A binder for this site on a Cyanophyceae ATPase faces a mixed chemical problem: several lysines, a glutamate, exposed loop backbone and a leucine lie close together, so charged, polar and nonpolar groups must all be accommodated.

Target sequence: MLTLEEGLAIVEQILPQGCLNKAQKIIFRSSWGGQSYHEIARAFDYDYGYIKDTGSKLWQLLTEILGEKVTKLNFKGVLQRYVKLKTGNEGFLAS

Starting 94-residue minibinder: SDEFLDEAIRLIASGKENEAYNLIAETVIRRMLAEGKGLDPNKVFDMLDDILEAFRERYKKRYPSISRKELLKLAEKMFDAIAAILYEMIARLQ

Computed backbone of the complex, before any changes:
Amino acid sequence: MLTLEEGLAIVEQILPQGCLNKAQKIIFRSSWGGQSYHEIARAFDYDYGYIKDTGSKLWQLLTEILGEKVTKLNFKGVLQRYVKLKTGNEGFLAS
Amino acid sequence: SDEFLDEAIRLIASGKENEAYNLIAETVIRRMLAEGKGLDPNKVFDMLDDILEAFRERYKKRYPSISRKELLKLAEKMFDAIAAILYEMIARLQ
Repeated sequence: MLTLEEGLAIVEQILPQGCLNKAQKIIFRSSWGGQSYHEIARAFDYDYGYIKDTGSKLWQLLTEILGEKVTKLNFKGVLQRYVKLKTGNEGFLAS
Repeated sequence: SDEFLDEAIRLIASGKENEAYNLIAETVIRRMLAEGKGLDPNKVFDMLDDILEAFRERYKKRYPSISRKELLKLAEKMFDAIAAILYEMIARLQ
């Protein structure tokens, strides 16, 4: 099973710029644990609208990079599948 | 307006999962059409995320013994199932 730190490392390896910003990391880590955008905004004293918009843009960015739809509720599964394909070494045969 | 969530919770709790999935999917489509924004899958799935966040809050209140981990797992399963229904519904409406 993929851990939070492994998932974060994978995302930062595939990003064009190589890392997530502070708000994106907070959203990634907190969403991994099942916190809502309301909970995140309250816990870190952010505006709710800013957090929700930043999260939506994060998932859209990952959608574009990974080639399948990524959302707050499915991103762990998407990353897990990505890792399995990569560790198979035979990805072009399995496609 | 959120009465459909109470029904969805009742359906899940009684093992009628597919009925709950269809209810939520129909509600998402109805709201998207009412807003006049079309059926862009990205916006449809954003609305589904919002609805399932509200579902988790109501479900926890009704069944407070469920852990956050178990509730998240339930919501992830529901998302996958409802997303499949939504893809089929969107394809039919286009």

All structures and binding effects here are computed from modelled interfaces, and none is measured. Each step makes substitutions in the reference, meaning the best design so far. The starting binder meets the target through its third and fourth helices.

Step 1 combines I12V, R56G and K60R, and the verdict is improved predicted binding. On binder helix 3, Arg56 donates a hydrogen bond to the backbone of target Gly34 but sits near the like charge of target Lys72. Glycine removes both interactions. Binder Arg60 forms a salt bridge with target Glu39, where lysine has no steady contact, and binder Glu57 gains a hydrogen bond to target Ser36. Position 12, on helix 1, stays out of contact. Better charge matching plausibly explains the gain, although no substitution is isolated. All three are carried forward.

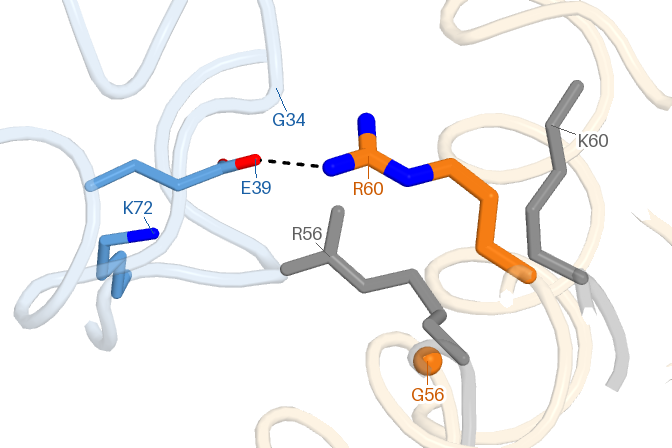
R56G and K60R near target Gly34, Glu39 and Lys72, with old side chains gray, new ones orange and target residues blue. Here and below, any dashes link polar atoms that lie close in one sampled model; the text counts only contacts that most of the models share.

For E53D in step 2, the prediction is weaker binding than the reference. Binder Glu53, on helix 3, lies against target Ser36 and Lys72, pairs with that lysine's charge and hydrogen bonds to the backbone of target Tyr37. Aspartate, one methylene shorter, keeps the salt bridge but loses the backbone bond and the packing against the lysine. Glu53 stays.

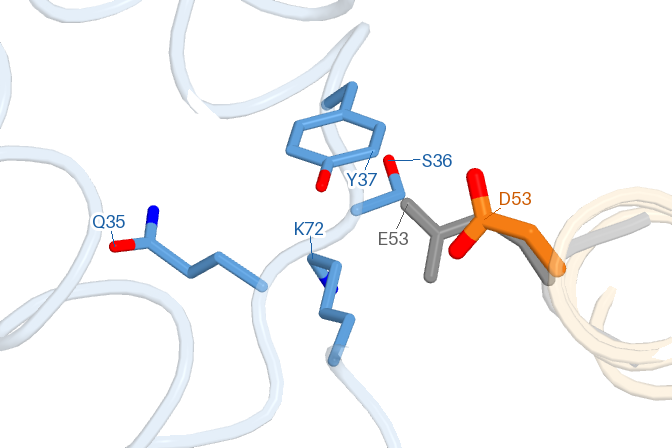
E53D beside target Ser36, Tyr37 and Lys72.

In step 3, L52F, E57P and R68A push predicted binding sharply downward. In the reference, binder Leu52 touches target Leu73, binder Glu57 bonds to target Ser36, and Arg68 on binder helix 4 engages target Gly34 and Glu39. The variant cannot be placed reliably on the target. Crowding by phenylalanine, helix distortion by proline and a lost salt bridge are all possible causes, and the set is discarded.

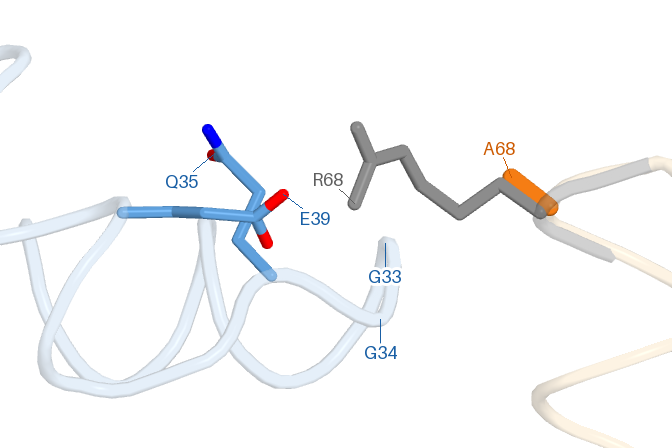
R68A laid onto the earlier design's pose, with target Gly33, Gly34, Gln35 and Glu39.

The verdict on A75L in step 4 is improved computed binding. This position on binder helix 4 contacts target Leu73 both before and after. The larger side chain probably covers that nonpolar surface more fully, even though binder Asp49 no longer packs against it. Leu75 joins the reference.

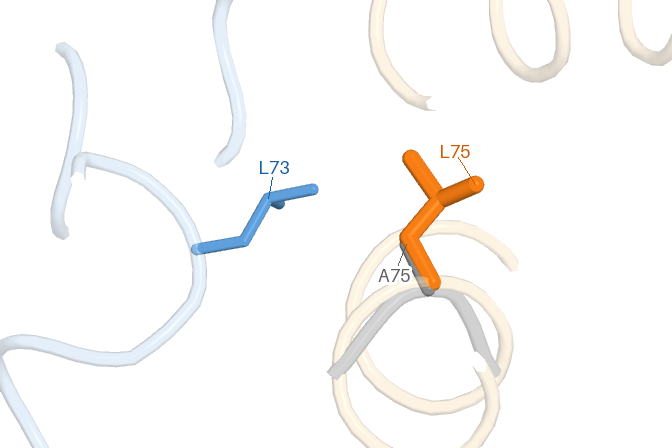
A75L next to target Leu73.

Step 5 makes E57D, and modelled binding is weakened relative to the reference. Aspartate on binder helix 3 preserves the hydrogen bond to target Ser36, but it loses the packing against that serine and brings its charge close to target Glu39. Repulsion may therefore contribute in this model. Glu57 is retained.

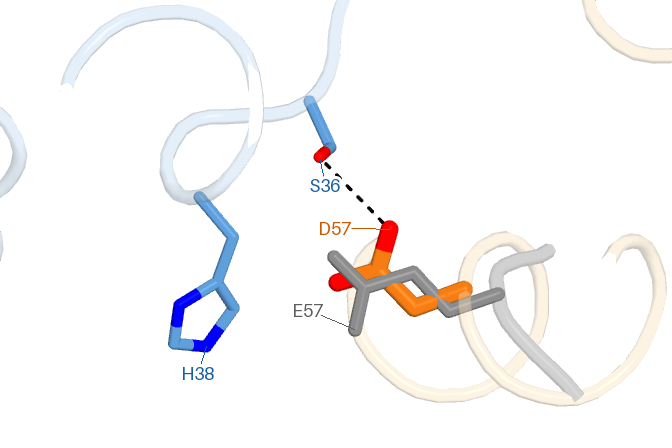
E57D with target Ser36 and His38.

Step 6 repeats E53D, now alongside Leu75, and it moves expected binding downward. This time aspartate holds both the bond to the backbone of target Tyr37 and the salt bridge with target Lys72, giving up only its packing against the lysine. A missing backbone bond thus cannot be the general explanation at this position. The reference stands.

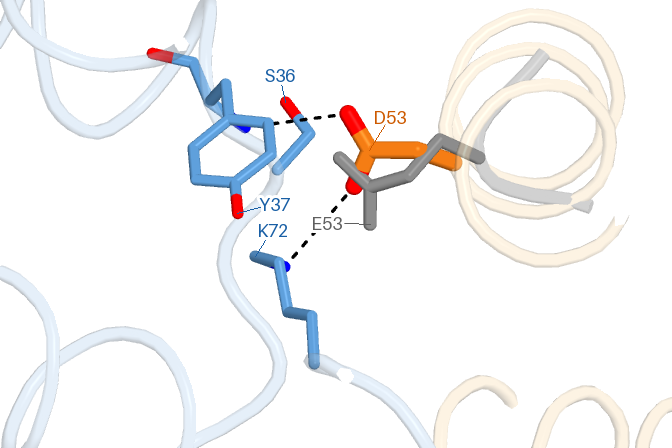
E53D among target Ser36, Tyr37 and Lys72.

In step 7, the verdict on D49Y is greatly reduced predicted binding. Binder Asp49, on helix 3, fits against a target loop, hydrogen bonding to its Thr71 and to the backbone of its Lys72 and Leu73. With tyrosine, no dependable bound arrangement emerges. The ring may be too large for so close an approach, and it is not kept.

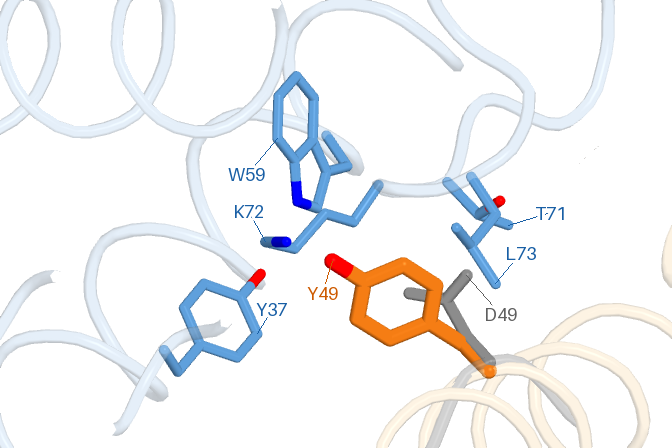
D49Y laid onto the earlier design's pose, with target Tyr37, Trp59, Thr71, Lys72 and Leu73.

For D49E in step 8, computed binding is far weaker than in the reference. Glutamate preserves the charge that aspartate presents to target Thr71, Lys72 and Leu73, yet the binder's placement again becomes uncertain. Charge alone appears insufficient here, and even one extra methylene may be hard to accommodate. The substitution is dropped.

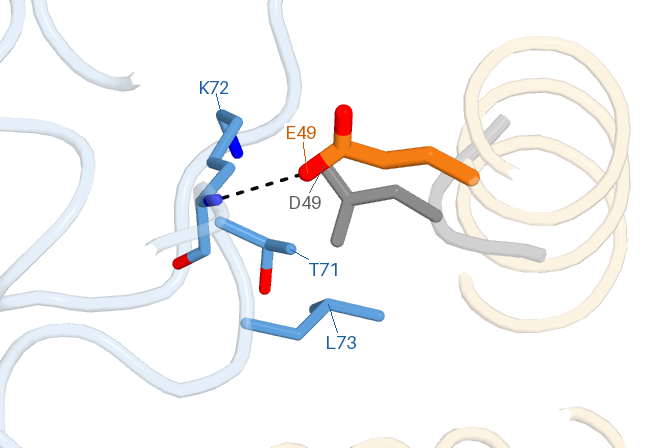
D49E beside target Thr71, Lys72 and Leu73.

In step 9, D49A pushes predicted binding upward. Alanine gives up all of the aspartate's hydrogen bonds to the target loop and simply rests against target Thr71, while binder Glu57 gains contact with target His38. Together, the three variants suggest that small size matters most at position 49. Burying a carboxylate means stripping away its water, a cost that those hydrogen bonds may not repay. Ala49 is carried forward.

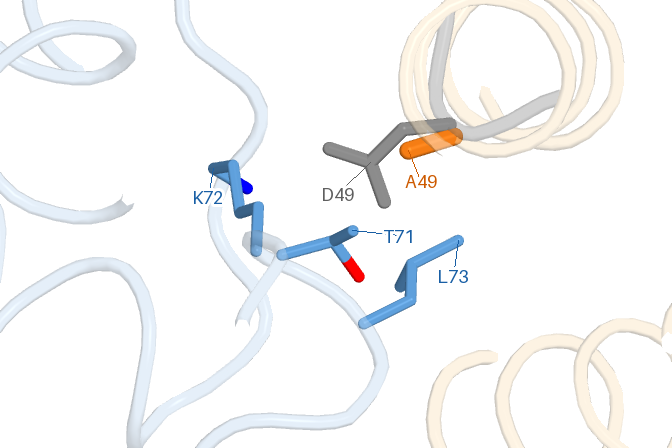
D49A beside target Thr71, Lys72 and Leu73.

Step 10 combines N42D, D46E and L72A, and the verdict is much reduced modelled binding. On binder helix 3, position 42 trades packing against target Lys69 for a backbone hydrogen bond, while position 46 loses its salt bridge to that lysine and only grazes the target. On helix 4, alanine lacks the leucine's contact with target Gly34. The salt bridge between binder Glu76 and target Lys76 also disappears. With losses on both helices, no single substitution can be blamed, and none is kept.

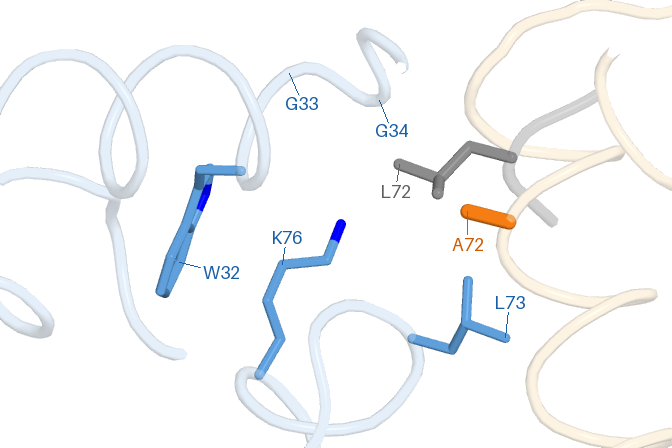
L72A with target Trp32, Gly33, Gly34, Leu73 and Lys76.

For D50N, E53L and E57D in step 11, the prediction is far weaker binding than the reference. In the reference, binder Asp50 and Glu53 pair with target Lys52 and Lys72, respectively, and neither asparagine nor leucine can form such a salt bridge. Neutralizing two acids that face lysines is a likely cause, but the variant yields no trustworthy complex in which to check this or the effect of Asp57. The set is rejected.

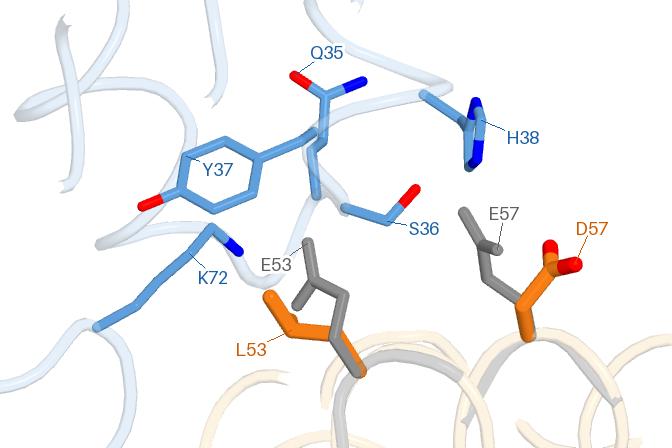
E53L and E57D laid onto the earlier design's pose, with target Ser36, Tyr37, His38 and Lys72.

In step 12, F45W, D50E and L75M drive expected binding steeply downward. Each binder position keeps its partner: Trp45 touches target Lys69, Glu50 pairs with target Lys52, and Met75 meets target Leu73. Binder Ala49 loses its contact with target Thr71, but the contacts do little to explain so large a drop. The reference is unchanged.

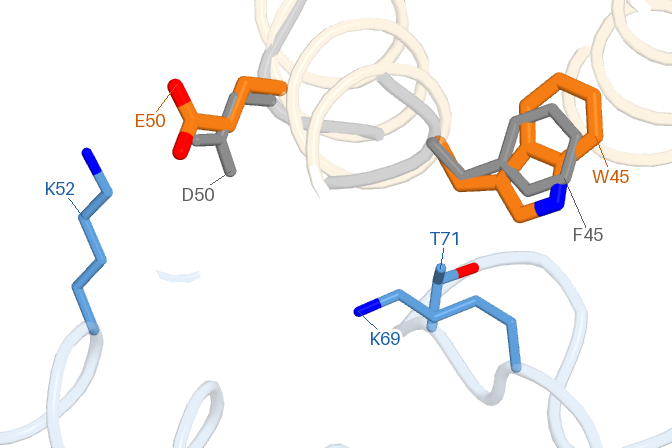
F45W and D50E near target Lys52, Lys69 and Thr71.

The verdict on D46N, E57D and F79M in step 13 is greatly reduced computed binding. In the reference, binder Asp46 pairs with target Lys69, and Phe79 on binder helix 4 spans target Thr71, Leu73 and Asn74. The variant has no well-defined position on the target. Losing the charge or the broad aromatic face could be responsible, though neither is separated from the shortening at position 57. All three are discarded.

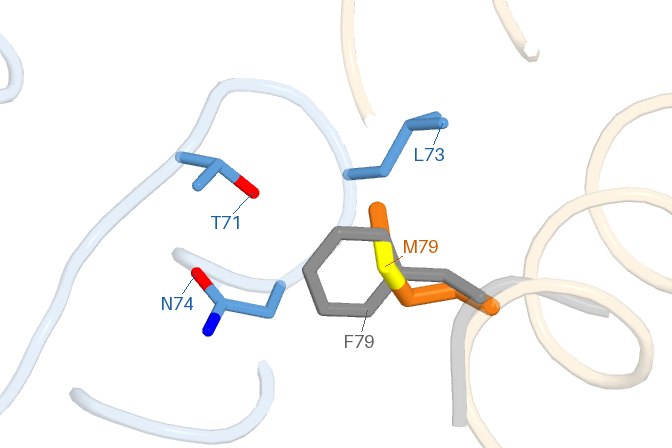
F79M laid onto the earlier design's pose, with target Thr71, Leu73 and Asn74.

Step 14 makes E53D with Ala49 now present, and predicted binding falls far below the reference. Aspartate retains the glutamate's contacts with target Ser36, Tyr37 and Lys72. One helical turn away, however, binder Glu57 leaves target Ser36 and forms a salt bridge with target Arg42. Across the three backgrounds, the shorter acid may reach its partners only at some cost to the surrounding fit, although no single lost contact explains every result. Glu53 remains.

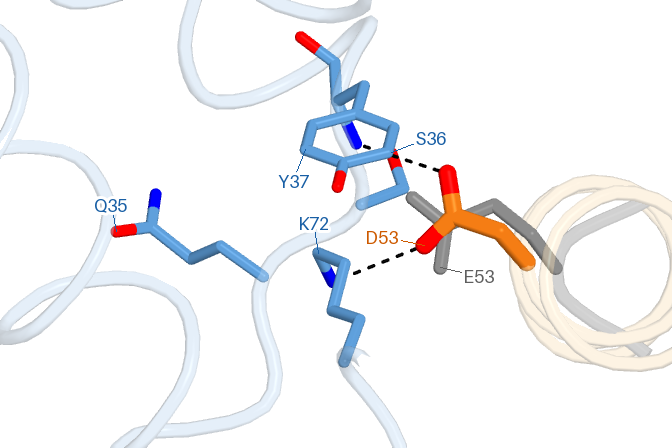
E53D with target Gln35, Ser36, Tyr37 and Lys72.

In step 15, R68Q moves modelled binding downward. Glutamine on binder helix 4 still lies against target Gly34 and adds a hydrogen bond to its backbone, but the salt bridge with target Glu39 is gone. The neutral bond apparently does not replace the charge pair, so Arg68 stays.

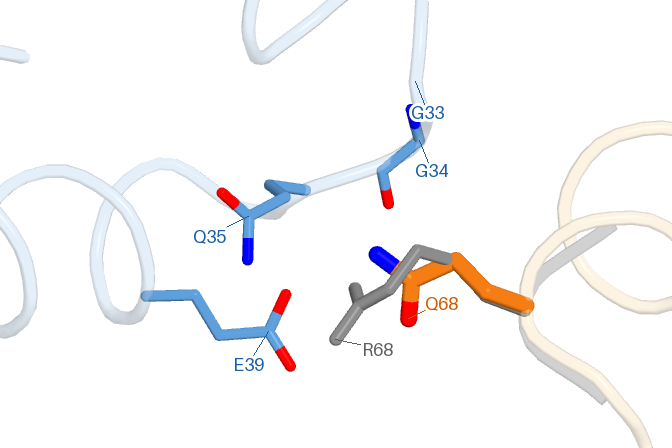
R68Q near target Gly33, Gly34, Gln35 and Glu39.

The verdict on F45L in step 16 is improved predicted binding. At this position on binder helix 3, phenylalanine and leucine both lie against target Lys69. The smaller aliphatic group may fit the lysine's hydrocarbon stem better, but the unchanged contacts do not establish a reason. Leu45 enters the reference.

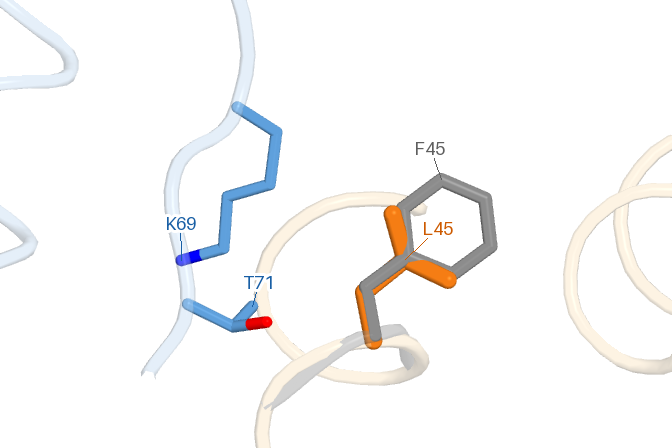
F45L beside target Lys69 and Thr71.

For E57Q in step 17, computed binding is much weaker than in the reference. Binder Glu57 hydrogen bonds to target Ser36 and packs against both that serine and target His38. Glutamine only brushes them, and the binder shifts on the target. Because the two side chains are nearly the same size, the result points to a need for the carboxylate. Glu57 is kept.

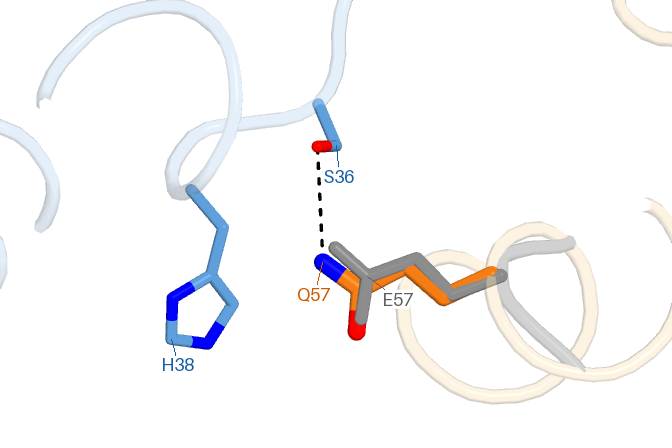
E57Q with target Ser36 and His38.

In step 18, E57D leaves expected binding about where it is. Aspartate keeps the hydrogen bond to target Ser36 but loses the packing against target Ser36 and His38, while binder Glu53 and Arg68 gain packing against target Tyr37 and Gly33, respectively. The close approach to target Glu39 seen in step 5 does not appear, which may explain why the shorter acid is tolerated here. Without a gain, the reference keeps Glu57.

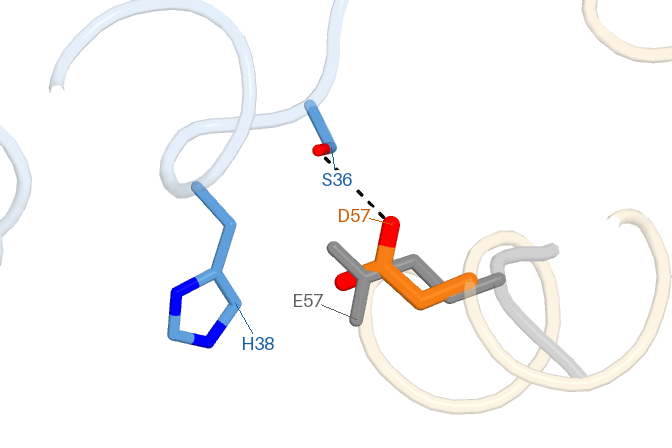
E57D next to target Ser36 and His38.

The best design overall is the reference from step 16, which carries I12V, F45L, D49A, R56G, K60R and A75L. It is predicted to bind far better than the starting design, and its interface is modelled with confidence.

Final sequence: SDEFLDEAIRLVASGKENEAYNLIAETVIRRMLAEGKGLDPNKVLDMLADILEAFGERYRKRYPSISRKELLKLLEKMFDAIAAILYEMIARLQ

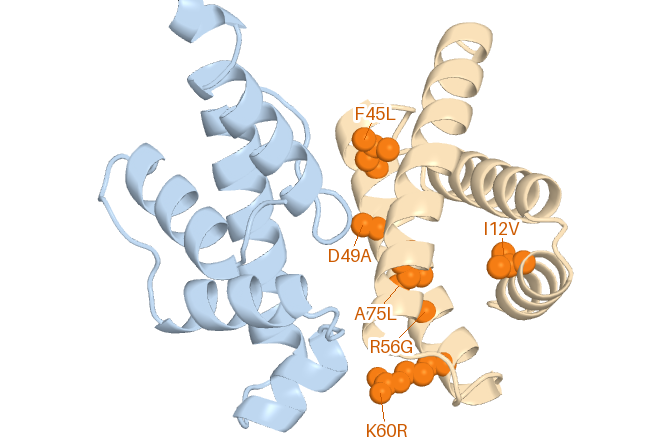
The whole final complex, with the target pale blue, the binder pale orange and side chains that differ from the start as orange spheres.

For this target, the predictions favor a nonpolar cluster surrounded by matched charges. Binder Leu52, Leu75 and Phe79 gather around target Leu73, with leucine preferred to alanine at position 75. Binder Leu72 covers target Gly34, and leucine is preferred to phenylalanine at binder position 45, against target Lys69. Binder position 49, close to target Thr71, does best with a small, uncharged alanine.

Among the polar positions, single substitutions support glutamate at binder position 53 for target Tyr37 and Lys72, an acid at 57 for target Ser36 (glutamate being the safer choice), and arginine at 68 for target Glu39. Binder Asp46, Asp50, Arg60 and Glu76 add salt bridges to target Lys69, Lys52, Glu39 and Lys76, respectively, although their individual contributions are untested. The predictions argue against lengthening or enlarging the original side chain at binder position 49, shortening Glu53, and neutralizing position 57 or 68. More tentatively, they also disfavor placing a positive charge beside target Lys72 or a negative one beside target Glu39.